# Reshaping a nanobody against a helix-turn-helix regulator

The starting design is a 126-residue nanobody modelled against a bacterial helix-turn-helix transcriptional regulator. Its three CDR loops and part of its framework rest on the target's helices and adjoining loops.

Target: MQQGHAELQARVVLAQNMRLLRAERSLSQEALADLAGLHRTYIGAIERGERNLSIDNVERIAIALGVHITRLFQETQTPEQKP

Starting design: QVQLVESGGGSVQAGGSLRLSCAASGNISGIQSVGWFRQAPGKEREGVAALIIKSGRAYYADSVKGRFTVSLDNAKNTVYLQMNSLKPEDTALYYCAAFEYDSGGDGYYGNGKIYWGQGTQVTVSA

The predicted pose of the binder on its target:
Amino acid sequence: MQQGHAELQARVVLAQNMRLLRAERSLSQEALADLAGLHRTYIGAIERGERNLSIDNVERIAIALGVHITRLFQETQTPEQKP
Amino acid sequence: QVQLVESGGGSVQAGGSLRLSCAASGNISGIQSVGWFRQAPGKEREGVAALIIKSGRAYYADSVKGRFTVSLDNAKNTVYLQMNSLKPEDTALYYCAAFEYDSGGDGYYGNGKIYWGQGTQVTVSA
């Protein structure tokens, strides 16, 4: 039985933003992994919520996507709230 | 242990061209990609172009497509950014970054590094 480990909002929000930013750039999961210097299956595991990541890997991904790291945690994290 | 040195920056009139160099020294065999980034005064750093070393595939920001080209000279361990049709809005401090492959492919191993150059200034006057 899981106790308090499965529902971290940051992991879910990160996955959602990664999918969005990859799609905007027409990048496959494998292409993003290649750009970030990560194993080709790593992005998929992150986007399914199956892996913890270091802050270093979050930064690698942000840099590879060409965005400031804060874009990975922007408002898509907040369900349907007023702007 | 990788060191990156940018060069080739300077002042140029709008419509001109510059070629930036990102020369790598040290053990570069683990570098998987090189990216070019820029930061203008008062703005966030943004990605400009990137090159995957193994495949040679390049990616560009929309603002520079058709004007900038990234390339690699294996003999000199140098990545170039050819910048044509320069505009005043291209004025920025330009950096290269090299992405070292994580030998385990997993953040828990924590071995891969990103190496940054010191930056080279590009100024485009009207």

CDR1 and CDR2 lie around target D34 and L35, CDR3 reaches target G37, Y42 and R60, and the framework meets target I63 and G66. Numbering is sequential along each chain, not by antibody convention. All structures and outcomes here come from computer prediction, with nothing measured in a lab. Every change is made to the binder.

## Round 1: Y59E and F99D

Y59 in CDR2 lies against target L27 and L35, and F99 in CDR3 against target A36, R60, I63 and A64. What happens when both become acidic?

Result: The design ranks far worse, with no reliable placement on the target. Putting charges against largely nonpolar surfaces is probably costly.

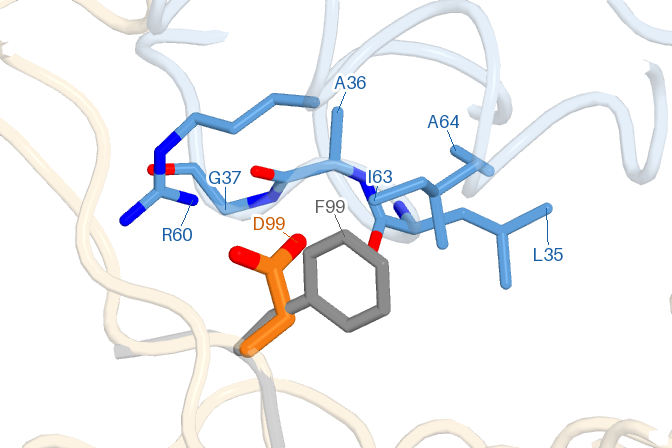
F99D overlaid on the earlier pose, with the old side chain gray, the new one orange and target residues, including A36, R60 and I63, blue. The close-ups each come from a single predicted structure, whose polar contacts are dashed; some don't hold up in repeat predictions, and the text doesn't count them.

## Round 2: G105A and D106E

In CDR3, G105 grazes target Y42, while D106 touches that ring and forms a salt bridge with target R51. Does an extra carbon on each matter?

Result: The ranking is essentially unchanged, so the starting design stays. A105 makes no lasting contact. E106 trades target Y42 for N52 but keeps the salt bridge, which may explain the tie.

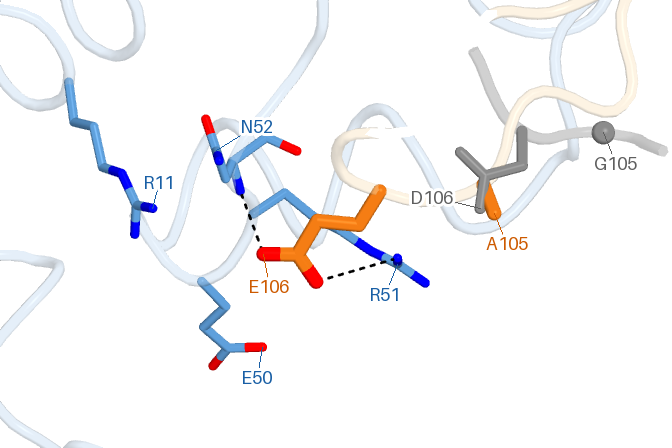
D106E and G105A near target R51 and N52, with the old binder overlaid on the new pose.

## Round 3: Y59D and G112R

Y59 covers target L27 and L35, and G112 in CDR3 brushes target R60. How does a charge at each site fare?

Result: The modelled interaction gets weaker, and the pose becomes uncertain. Aspartate may suit the leucines poorly, or the new arginine may repel target R60.

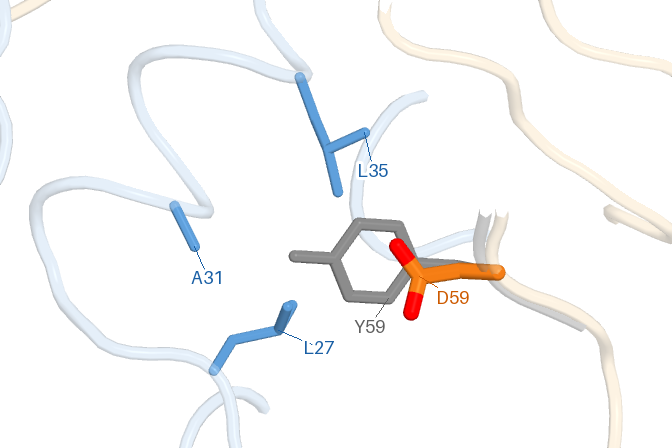
Y59D overlaid on the earlier pose, beside target L27, A31 and L35.

## Round 4: Q32F and G112S

Q32 in CDR1 hydrogen-bonds to the backbone of target D34 and touches target G37. What if it turns aromatic while G112, near target R60, becomes serine?

Result: This variant ranks far worse and cannot be placed confidently. Phenylalanine cannot make glutamine's hydrogen bond, and serine might crowd its site, so either could be responsible.

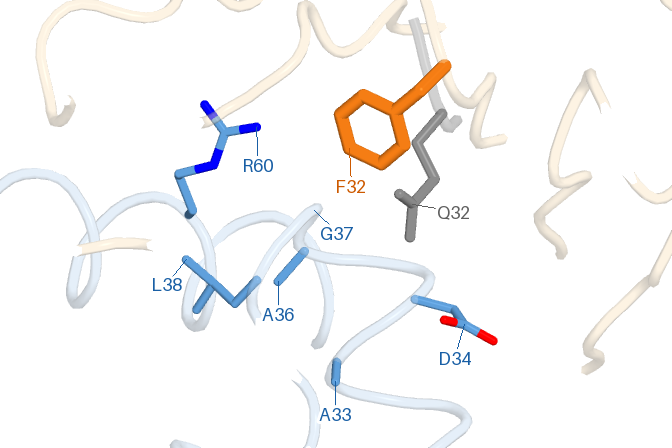
Q32F near target D34, A36 and G37.

## Round 5: F99A and D106I

F99 sits among target A36, R60, I63 and A64, while D106 meets target Y42 and R51. Can alanine and isoleucine stand in?

Result: The modelled interaction gets far weaker, leaving no dependable pose. Alanine probably leaves a gap where the ring was, although isoleucine also rules out the salt bridge.

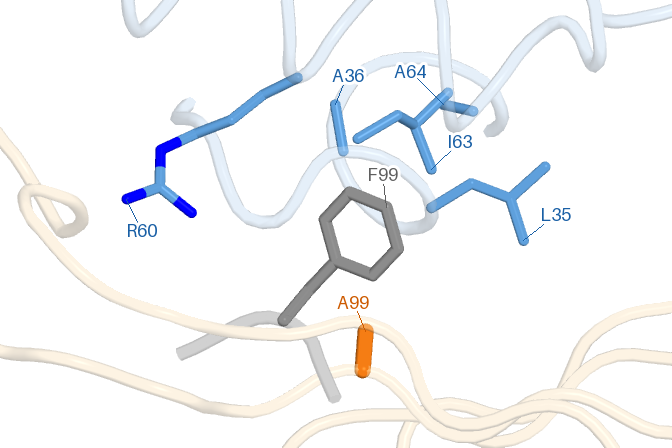
F99A among target A36, R60, I63 and A64.

## Round 6: Y59N and G107F

Y59 rests on target L27 and L35, and G107 in CDR3 skims target S54 and N57. What comes of removing one ring and adding another?

Result: The ranking is far worse, and no clear pose emerges. A short polar side chain may leave the leucines uncovered, or phenylalanine may disturb CDR3.

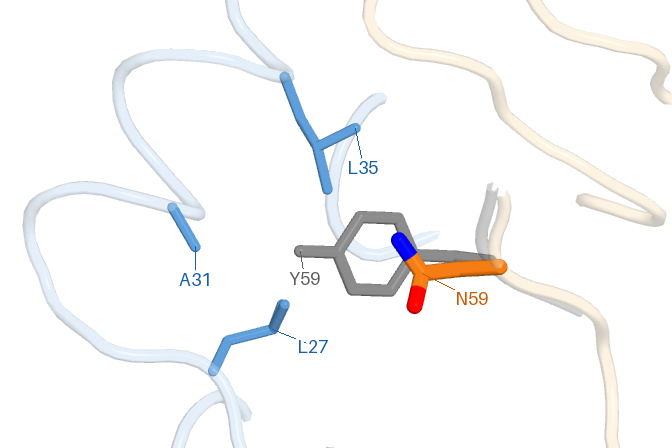
Y59N overlaid on the earlier pose, with target L27, A31 and L35.

## Round 7: F99G and Y108E

F99 contacts target A36, R60, I63 and A64, whereas Y108, also in CDR3, has no consistent partner. How does the binder do without these two rings?

Result: It ranks far worse, with its placement unresolved. Glycine offers the nonpolar patch no side chain, a plausible cause, though Y108E may contribute.

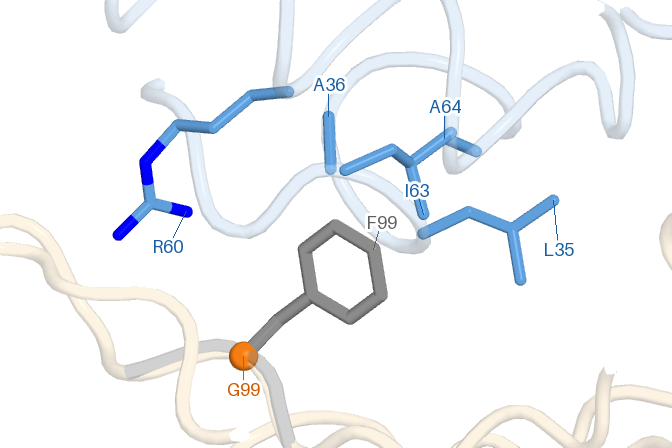
F99G overlaid on the earlier pose, facing target A36, R60 and I63.

## Round 8: R57K and F99L

R57 in CDR2 has no regular contact with the target, and F99 occupies the patch around target A36 and I63. What do lysine and leucine do here?

Result: The modelled interaction gets far stronger, making this the best design so far. L99 touches target A36, R60 and I63, and K57 finds no stable partner. Leucine may fit more comfortably than the ring while staying nonpolar, but neither change is tested alone.

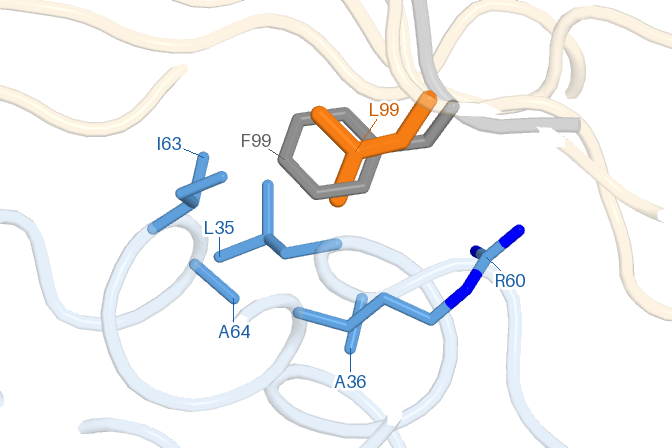
F99L beside target A36, R60, I63 and A64.

## Round 9: Y108D and G112E

Y108 still lacks a consistent contact, but the backbone of G112 now hydrogen-bonds to target R60. How do two acids fare in this stretch of CDR3?

Result: The design ranks far worse and has no trustworthy pose. Although glutamate could attract arginine, the backbone contact may depend on glycine's small size and flexibility. Losing Y108 could also alter the loop.

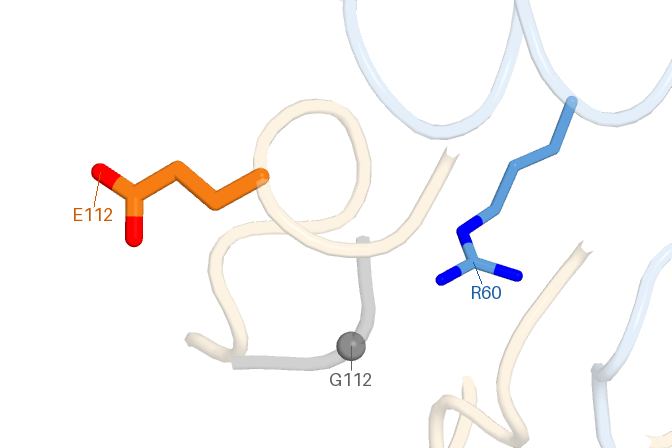
G112E overlaid on the earlier pose, next to target R60.

## Round 10: Y59A and Y108M

Y59 spans target L27 and L35, while Y108 has no firm contact. What if they become alanine and methionine?

Result: The modelled interaction weakens. A59 reaches only target L27, and M108 gains no partner. Less coverage of target L35 is one likely cost.

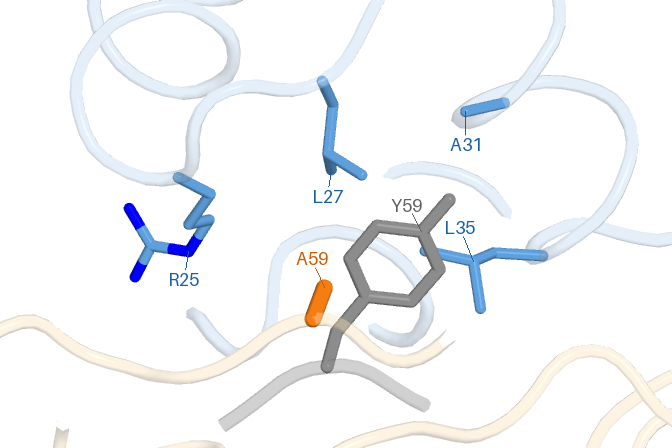
Y59A near target R25, L27 and L35.

## Round 11: G107S and Y108W

G107 lightly touches target Y42 and N57, and its neighbour Y108 makes no lasting contact. Does enlarging both make a difference?

Result: The variant ranks worse. Neither new side chain holds a contact with the target, so the contacts offer little explanation.

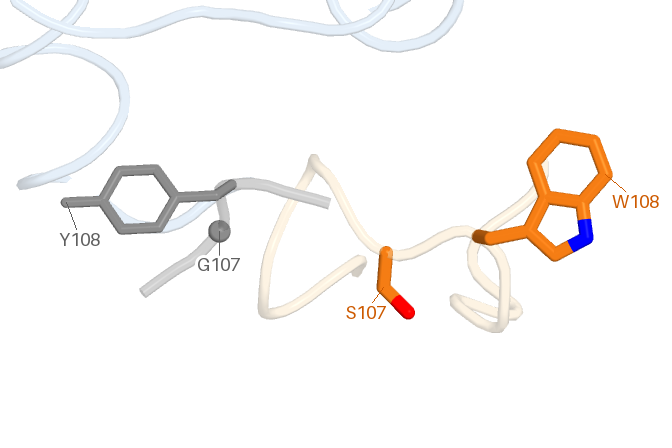
Y108W and G107S, with the old binder overlaid on the new pose.

## Round 12: Q32K and D102N

Q32 hydrogen-bonds to target D34 and lies against target G37, whose backbone pairs with that of D102 in CDR3. What follows from adding a positive charge and removing a negative one?

Result: This pair ranks better, and both changes join the best design so far. K32 keeps only the contact with target G37. N102 retains the backbone bond, hydrogen-bonds to target N57 and leans on target R60. The amide may help because, unlike aspartate, it can donate a hydrogen bond, though lysine's share is unknown.

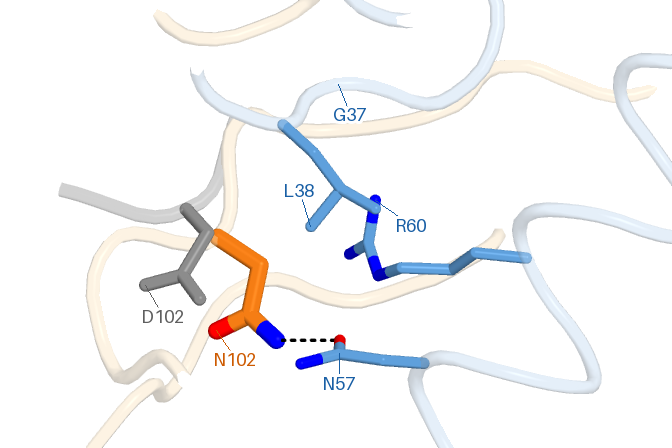
D102N with target G37, L38, N57 and R60.

## Round 13: S33Y and Y59W

S33 in CDR1 touches target L35 and hydrogen-bonds to its backbone, while Y59 meets target L27 and L35. What does more bulk at both positions do?

Result: The modelled interaction becomes far weaker, with no convincing pose. Tyrosine may be too large for serine's close approach, but this round alone cannot separate the changes.

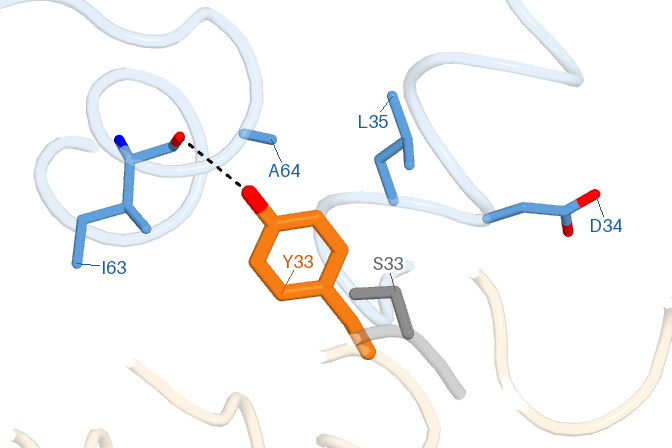
S33Y near target D34, L35 and I63.

## Round 14: Y59W and D106Y

Y59 lies on target L27 and L35, and D106 forms its salt bridge with target R51. What if tryptophan at 59 comes with tyrosine at 106?

Result: The design ranks better and becomes the best so far. W59 spreads over target R25, L27, L65 and G66 and hydrogen-bonds to the backbone of target A64. Binder K57 gains a bond to the backbone of target S26, while Y106 only grazes target T41 and Y42. The broader contacts at 59 probably outweigh the lost salt bridge, which points to S33Y as the trouble in round 13.

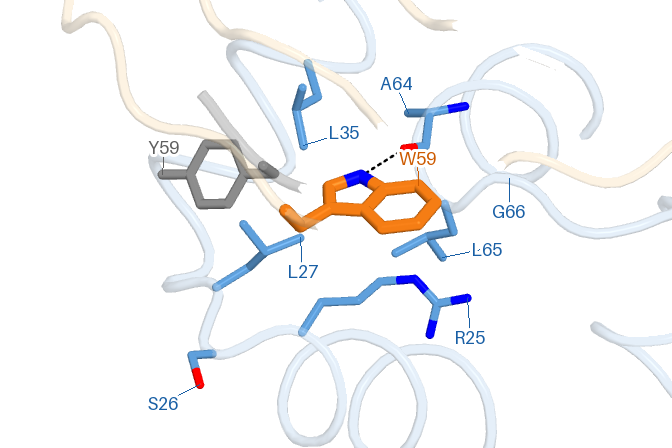
Y59W among target R25, L27, A64, L65 and G66.

## Round 15: N102R and G105Q

N102 engages target G37, N57 and R60, and G105 brushes target Y42 and N57. How do longer side chains behave here?

Result: The modelled interaction gets weaker. The pose shifts, and neither new residue keeps a stable contact. Binder K32 leaves target G37, while binder E44 picks up target H68. Repulsion between the new arginine and target R60 may contribute.

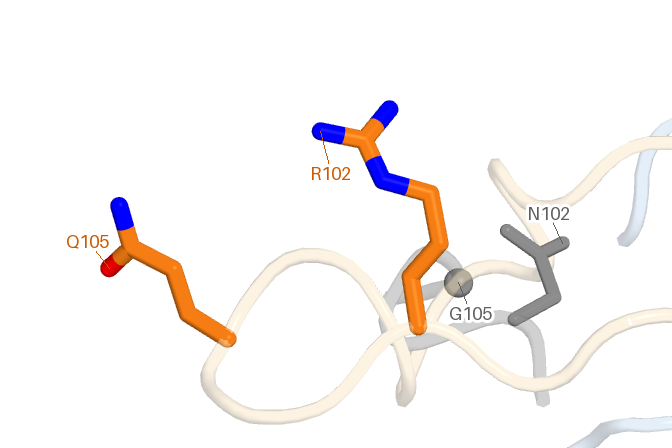
N102R and G105Q, with the old binder overlaid on the new pose.

## Round 16: L51R and K57I

In CDR2, L51 just reaches target L35, while K57 bonds to the backbone of target S26 and touches target A31. What if the positive charge moves from 57 to 51?

Result: The ranking holds about level, and the changes are not kept. R51 still grazes target L35, and I57 stays against target A31. The lost hydrogen bond may matter little.

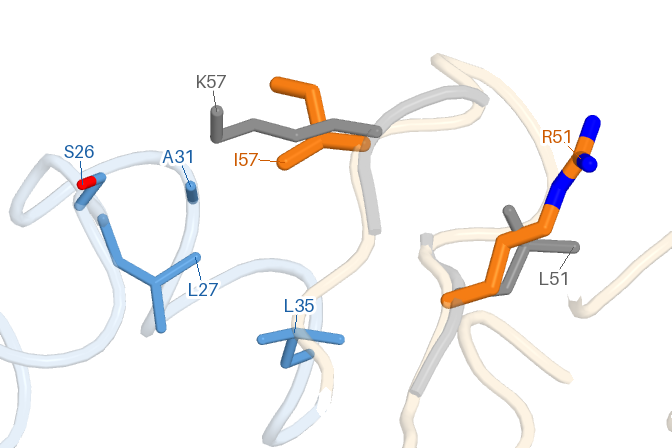
K57I and L51R near target S26, A31 and L35.

## What this target wants from a binder

The overall best comes from round 14. It carries Q32K, R57K, Y59W, F99L, D102N and D106Y, ranks far better than the start and has a confidently predicted interface.

Final design: QVQLVESGGGSVQAGGSLRLSCAASGNISGIKSVGWFRQAPGKEREGVAALIIKSGKAWYADSVKGRFTVSLDNAKNTVYLQMNSLKPEDTALYYCAALEYNSGGYGYYGNGKIYWGQGTQVTVSA

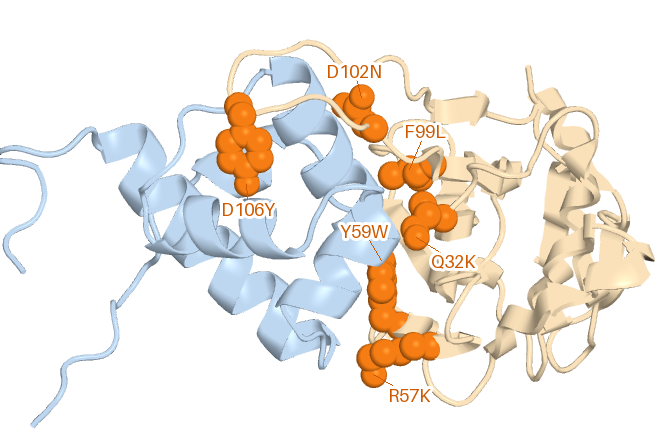
The final complex, with the target pale blue, the binder pale orange and side chains that differ from the start as orange spheres.

Because changes came in pairs, preferences at single positions are inferences. The predictions favor two nonpolar anchors on the binder: a medium-sized leucine at 99 against target A36 and I63, and a broad aromatic at 59 over target L27 and L65. Binder F37, I114 and W116 add cover around target I63.

Around this core, they favor compact hydrogen-bonding residues: serine at 33 for the backbone of target L35, asparagine at 102 for target G37 and N57, and glycine at 112 offering its backbone to target R60. Lysine is accepted at 32 and 57, and the salt bridge from 106 appears dispensable.

The predictions argue against tiny or acidic residues at either anchor, asparagine at 59, aromatics at 32 or 33, arginine at 102 and replacing G112. Every variant altering binder G107 or Y108 also ranks lower, so even loop residues with little target contact deserve caution.